The target is RNA 2',3'-cyclic phosphodiesterase from Gammaproteobacteria.

Target sequence: MTARLFFALVPPTELADDIVPRAARLGLGGRLETPSRLHLTLAFHGACDHKTVSRLMARGQAVRGAAFTLSIDRVGGFRRARSVWFGPERAPQRLHDLAGELAPDGVDPTSFTPHITVIRDCAPPTPRPLFPPLIWHVSHVALIESGRQGAPGAYRQLARWRLPDAPGA

Starting nanobody binder, numbered sequentially: QVQLQESGGGLVQAGGSLRLSCAASGTTVSDNSMGWYRQAPGKQREWVAGILSERLIAYADFVKGRFTISRDNAKNTVFLQMNSLKPEDTAVYYCNRLLDALNGIVDPWGKGTQVTVSS

A model of the two together, with the target as the first chain:
Amino acid sequence: MTARLFFALVPPTELADDIVPRAARLGLGGRLETPSRLHLTLAFHGACDHKTVSRLMARGQAVRGAAFTLSIDRVGGFRRARSVWFGPERAPQRLHDLAGELAPDGVDPTSFTPHITVIRDCAPPTPRPLFPPLIWHVSHVALIESGRQGAPGAYRQLARWRLPDAPGA
Amino acid sequence: QVQLQESGGGLVQAGGSLRLSCAASGTTVSDNSMGWYRQAPGKQREWVAGILSERLIAYADFVKGRFTISRDNAKNTVFLQMNSLKPEDTAVYYCNRLLDALNGIVDPWGKGTQVTVSS
């Protein structure tokens, strides 16, 4: 048994419904992502056997750190992937720490480029500000299955861990 | 409103077996990732097993093949078959959805079912 698994942040419905029209207003062509597929990947684990799935569950349960605010204030893209993304110009340290906690062993922590793919099959524009920024109050981490049988291209949240509220004092 | 009721616990000698049940209402067990957790006195609640989808099942390391999670969709019930029980397995066992219960500050938990393993 194998499953393609990754850890991600999934925008709340209200935010996802704001993201897609903002991407459409860029006027870039390509194929807009659907709100239900929007995510910020923290760590990709690829094809996993059942023992690896058990380890990922334990890792998600062990996540540390409080909820945080993420400002999505840049438009960018990946030329080779032919994708356009929204992301933070300067990601908070908590986002980097979270990705590091969830990364596969041996992954270079400096390789983490937080982004939300919003358009596919599109030559990306020159990087530029996204104004006004989209504000994301991050409160959960998800373990997601990609490409499950019977639903190619679908994502399914297998588990979700709530980050505690930020300290009041 | 979701309610989860655990049952099937009891006193058993080491090496014995128990089958725990979790009857759900207000939610459909086949539509959710479901899990078992346990809490021993003076310890934090810990994850035991999860049924994440029809084909994805996961266990904590300490289970070491002794427990089996399953579900019966027609009865809207999740099970934990526990074999080769050890005194270290003594705890209150809880079920919950994996989407709302892990690492949360405020979670709706049931009363659980006590499992006591004597030597």

Every structure and binding outcome here comes from prediction, not from experiment.

The first trial gives the binder valine in place of Leu52 in CDR2, and valine in place of Asn103 and alanine in place of Gly104 in CDR3. The set is predicted to diminish binding sharply. Leu52 rests against the target's Met57 and Leu158, while the other two lack stable contacts. The shorter valine may not reach that hydrophobic patch, but the variant has no reliable pose to inspect.

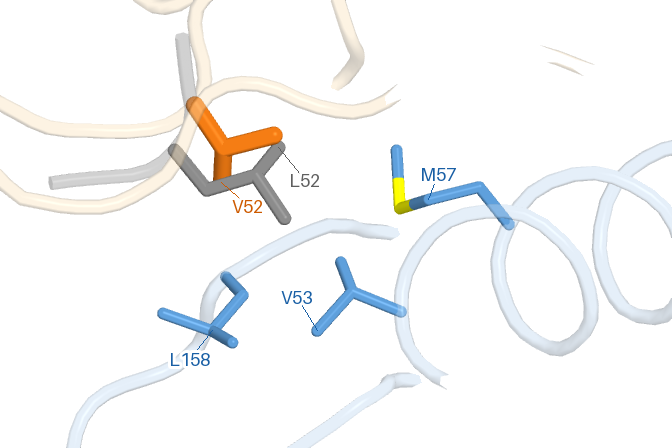
Valine in place of Leu52 near target Val53, Met57 and Leu158, with the old side chain gray, the new orange and the target blue. Each close-up shows one of several predicted models, with close polar atoms joined by dashes; the text counts only contacts that most of the models share.

Next, CDR3 takes tyrosine in place of both Leu102 and Ile105, and lysine in place of Val106. These mutations are predicted to boost binding and become the baseline. Leu102 only grazes the target's Arg160 and Arg162, whereas Tyr102 lies against its Trp161 and Arg162. An aromatic ring suits such flat groups and may explain the gain, since positions 105 and 106 make no lasting contact.

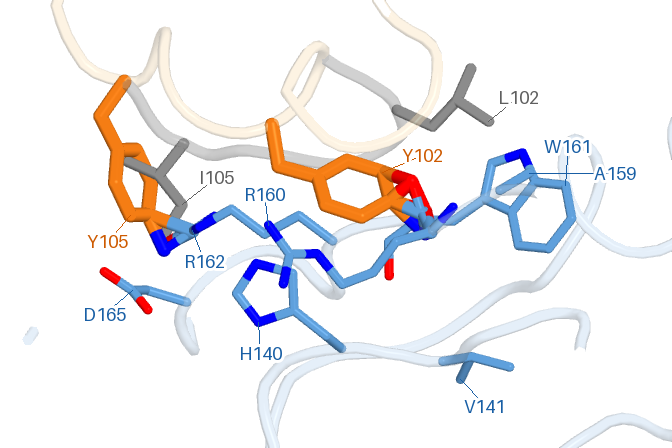
Tyrosines in place of Leu102 and Ile105, with target Arg160, Trp161 and Arg162.

Glycine in place of Arg55 in CDR2, with leucine in place of Tyr102 and isoleucine in place of Tyr105, is predicted to diminish binding greatly. Arg55 touches the target's Met1, hydrogen-bonds to its Thr2 backbone and forms a salt bridge with its Glu145. Glycine can replace none of this. The other mutations restore starting residues, so suspicion falls on position 55, though the pose is too uncertain to confirm it.

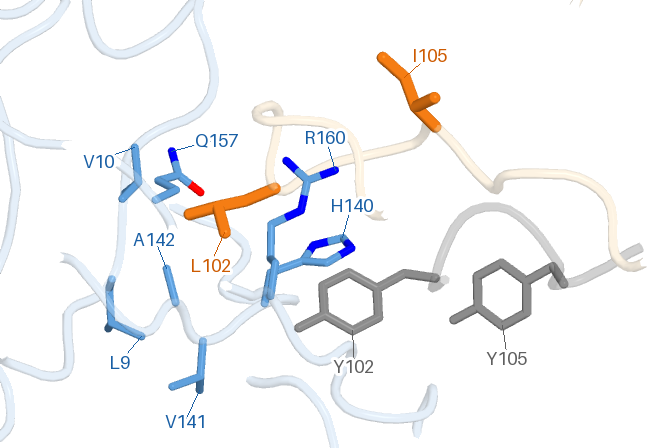
Leucine in place of Tyr102 and isoleucine in place of Tyr105, near target His140, Gln157 and Arg160.

With tryptophan in place of Arg55, histidine in place of Leu56 and proline in place of Ala58, the prediction is for severely diminished binding. No dependable pose emerges. Tryptophan cannot keep the salt bridge, and histidine brings polarity where Leu56 meets the target's Ala3 and Leu158. Proline may distort the backbone where Ala58 fits against the target's helix at Val53, Ser54 and Met57.

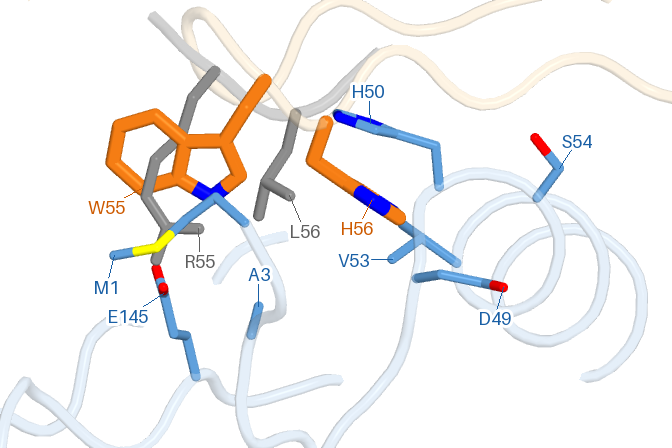
Histidine in place of Leu56 and tryptophan in place of Arg55, near target Met1, Ala3 and Glu145.

Aspartate in place of Arg55 and phenylalanine in place of Ile57 are together predicted to boost binding, and both enter the baseline. Reversing the charge switches the salt bridge from the target's Glu145 to its Arg148, so this spot offers partners of either sign. Phe57 only skims the target's helix, while the binder's Leu56 gains contact with target Val53. These changes apparently outweigh the loss of Leu99's backbone hydrogen bond to target Arg160 and Tyr102's contact with target Arg162.

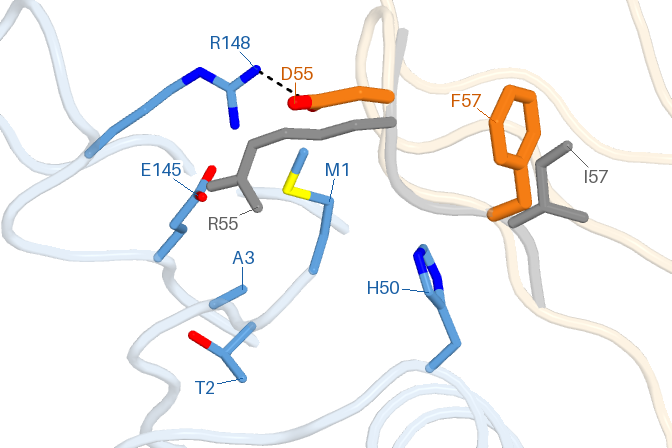
Aspartate in place of Arg55 and phenylalanine in place of Ile57, with target His50, Glu145 and Arg148.

The binder then receives valine in place of Ser53 and glycine in place of Tyr102, a pair predicted to diminish binding steeply. Its Val53 now leans on the target's Arg156, and Gly102 trades packing on target Arg160 for a backbone hydrogen bond with target Arg162. However, CDR2 loses the Asp55 salt bridge, Leu52's backbone bond to target Arg156 and Leu56's contact with the helix. The binder's Glu54 also approaches the like-charged target Glu145. The branched valine may be displacing the loop.

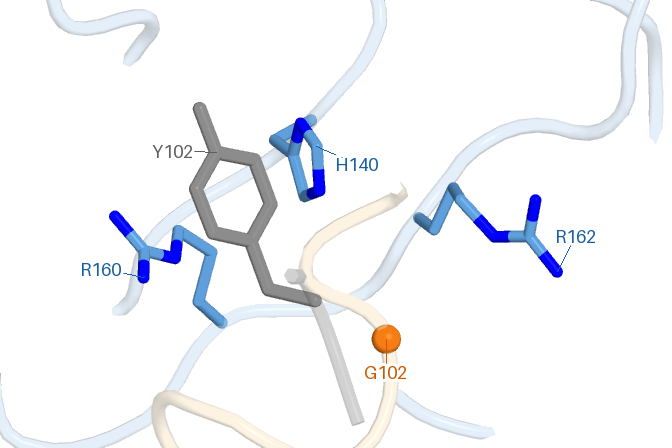
Glycine in place of Tyr102, with target His140, Arg160 and Arg162.

Arginine in place of Ser53, glycine in place of Asp55 and asparagine in place of Tyr102 are predicted to diminish binding heavily, leaving the pose unresolved. Ser53 sits beside the target's Arg148 and Arg156, so a positive charge there plausibly meets repulsion just as the neighboring salt bridge is removed. The ring at position 102 goes too.

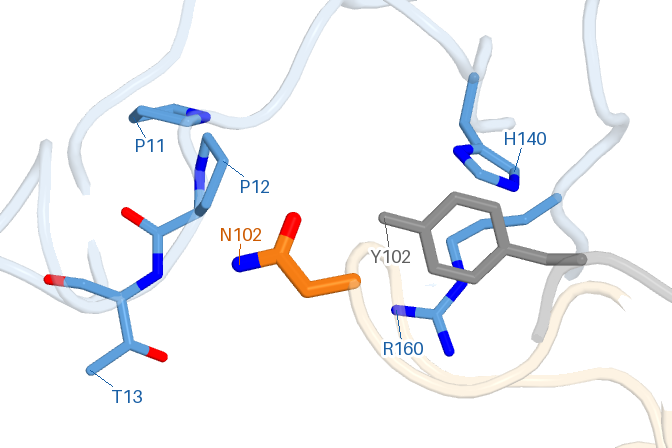
Asparagine in place of Tyr102, near target His140 and Arg160.

In CDR3, lysine in place of Leu98, glutamate in place of Leu99 and glycine in place of Ala101 bring a large predicted fall in binding. Leu98 covers the target's Met57 and Ala159, and Leu99 lies along its strand at Gln157, Ala159 and Arg160; Ala101 is peripheral. No trustworthy pose remains, perhaps because burying charges costs water interactions that these largely nonpolar contacts cannot repay.

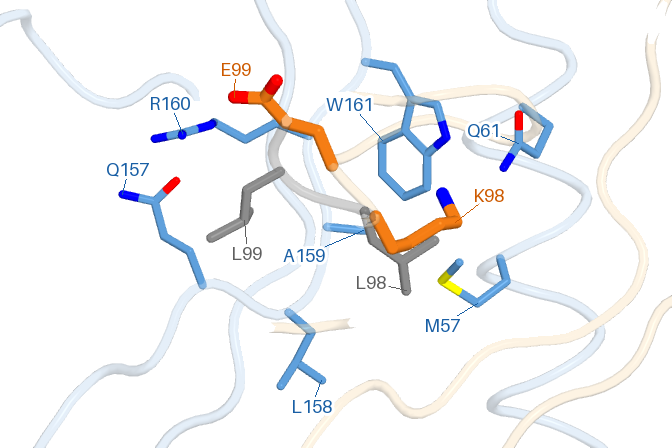
Lysine in place of Leu98 and glutamate in place of Leu99, near target Met57, Ala159 and Arg160.

Phenylalanine in place of Ser33 in CDR1, paired with alanine in place of Phe57, is predicted to diminish binding markedly. Ser33 hydrogen-bonds to the backbone of the target's Leu158. A phenyl ring cannot make that bond and may crowd the strand, while alanine gives up only light contacts. Without a credible pose, this remains an inference.

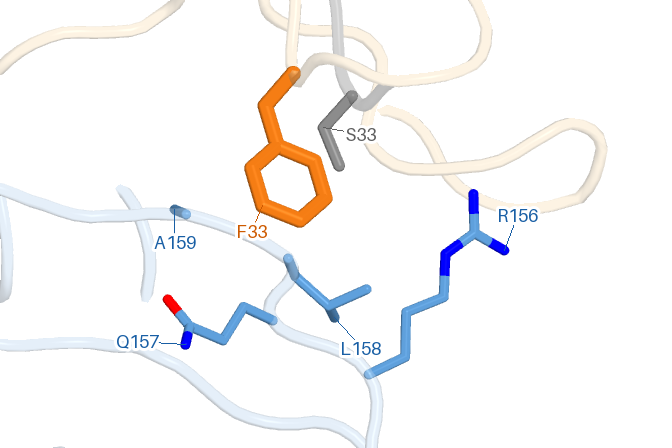
Phenylalanine in place of Ser33, beside target Arg156 to Ala159.

Another trial combines glutamine in place of Ser53 with glutamate in place of Leu99. Predicted binding is greatly diminished, and the model settles on no clear pose. Glutamate might seem a partner for the target's Arg160, but it sacrifices leucine's hydrophobic surface. Glutamine may also be too long for position 53.

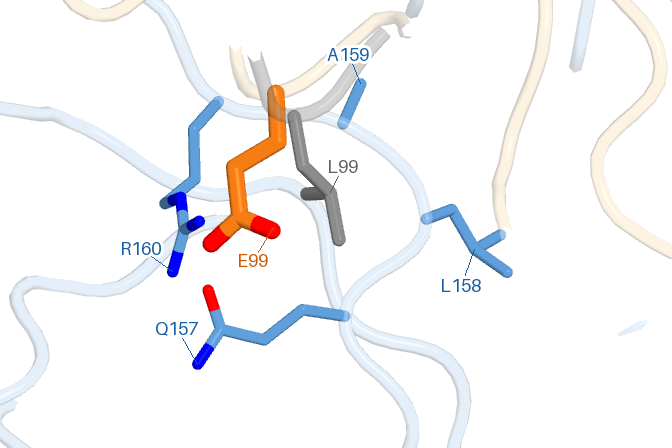
Glutamate in place of Leu99, beside target Gln157 to Arg160.

Glycine in place of Tyr102, this time with proline in place of Asp107, is predicted to boost binding and sets a new baseline. Gly102 merely brushes the target, and Pro107 has no persistent contact, so the benefit probably comes through CDR3's shape. Leu98 loses its backbone bond to target Arg160, but Leu99 regains its own, and Asn103 now hydrogen-bonds to the backbones of target Gln61 and Arg162. Glycine is thus tolerated here, which points to valine at 53 in the earlier pairing, although proline's help cannot be excluded.

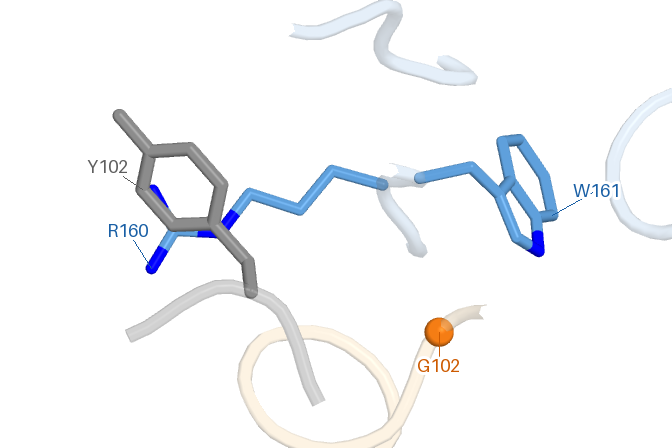
Glycine in place of Tyr102, with target Arg160 and Trp161.

Restoring arginine in place of Asp55, isoleucine in place of Phe57 and tyrosine in place of Gly102 is predicted to diminish binding. Arg55 returns to the target's Glu145, and Tyr102 meets its Trp161 and bonds to its Arg162 backbone. Yet Asn103 loses its own bond to that backbone, Ser53 loses the baseline's hydrogen bond to target Arg148, and Ala58 leaves target Met57. Attractive local contacts seem to cost others nearby.

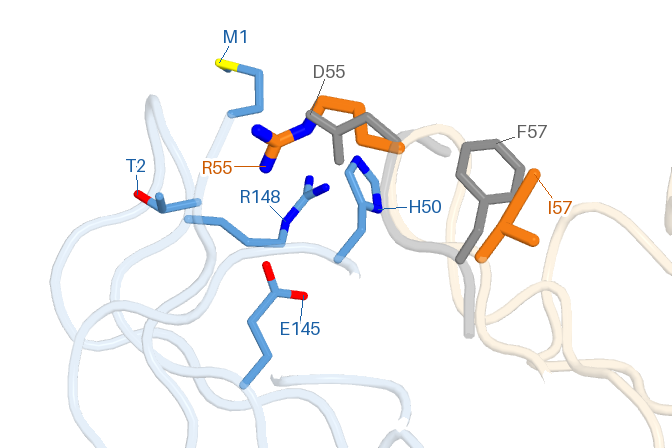
Arginine in place of Asp55 and isoleucine in place of Phe57, with target His50, Glu145 and Arg148.

Phenylalanine in place of Leu52, proline in place of Gly102 and asparagine in place of Gly104 are predicted to diminish binding substantially. Phe52 keeps leucine's contacts, although Ser33 no longer presses on target Leu158. In CDR3, both new residues lose touch with the target, Asn103 loses its bond to target Arg162, and Tyr105 slips off target Arg160. The loop may need backbone angles that glycine permits.

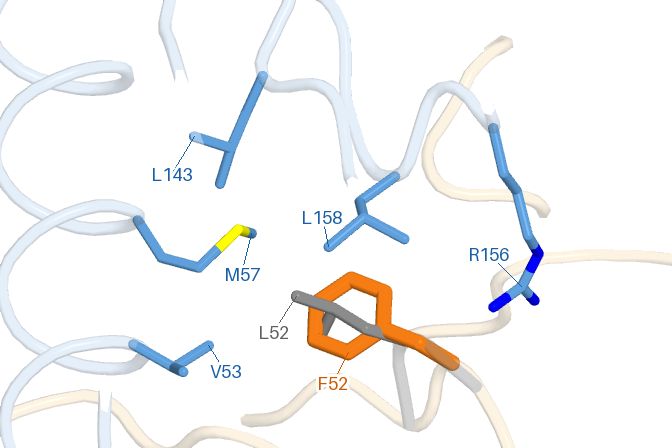
Phenylalanine in place of Leu52, with target Val53, Met57 and Leu158.

When CDR2 carries histidine in place of Ser53, serine in place of Asp55 and aspartate in place of Leu56, predicted binding diminishes drastically. No convincing pose is found. The mutations replace both residues that bond to the target's Arg148 and put a charge where leucine meets its nonpolar Ala3 and Val53; any of these could be responsible.

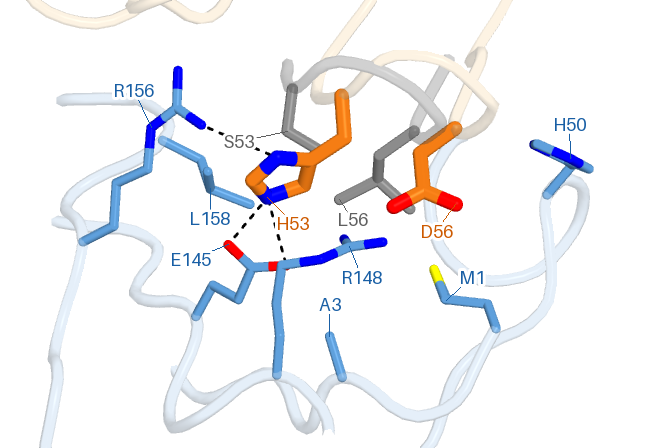
Aspartate in place of Leu56 and histidine in place of Ser53, near target Ala3, Arg148 and Arg156.

Glutamate in place of Asp31 in CDR1 and isoleucine in place of Leu52 are predicted to diminish binding. Position 31 stays at the fringe of target Arg156. Ile52 keeps the hydrophobic contacts and adds target Val53, but loses the backbone bond to target Arg156. Leu56 and Phe57 gain contacts with target His50, while Ser33 lets go of target Leu158 and Ser53 of target Arg148. Branching nearer the backbone may shift the binder toward the helix.

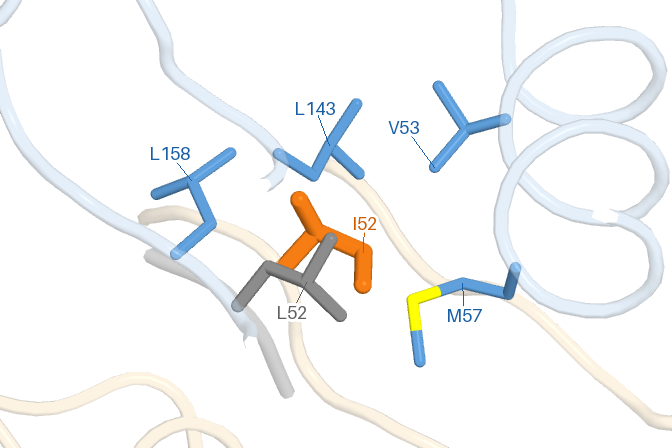
Isoleucine in place of Leu52, with target Val53, Met57 and Leu158.

The best design is the remaining baseline, predicted to bind far better than the start. It carries Asp55, Phe57, Gly102, Tyr105, Lys106 and Pro107.

Final sequence: QVQLQESGGGLVQAGGSLRLSCAASGTTVSDNSMGWYRQAPGKQREWVAGILSEDLFAYADFVKGRFTISRDNAKNTVFLQMNSLKPEDTAVYYCNRLLDAGNGYKPPWGKGTQVTVSS

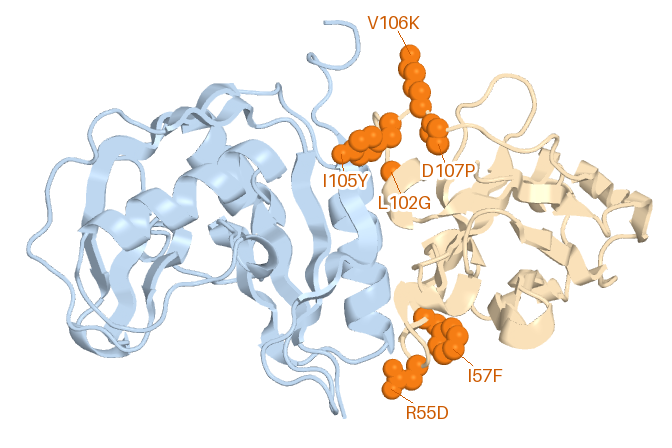
The final complex, with the target pale blue, the binder pale orange and the mutated side chains as orange spheres.

Against this target, the predictions favor hydrophobic cover of its helix around Val53 and Met57 and its strand from Gln157 to Arg160. The binder supplies this with leucines at 52, 56, 98 and 99, a compact Ala58 and the framework's Trp47. Small polar residues secure the edges: Ser33 bonds to the backbone of target Leu158, while Ser53 and the acidic Asp55 engage target Arg148. In CDR3, glycines at 102 and 104 accompany Asn103's hydrogen bonds to the target backbone and Tyr105's packing on target Arg160 to Arg162.

The predictions disfavor charges replacing those leucines, larger residues at 33 or 53, valine or isoleucine at 52, and an uncharged residue at 55. Because every trial combines mutations, these preferences are inferred rather than isolated.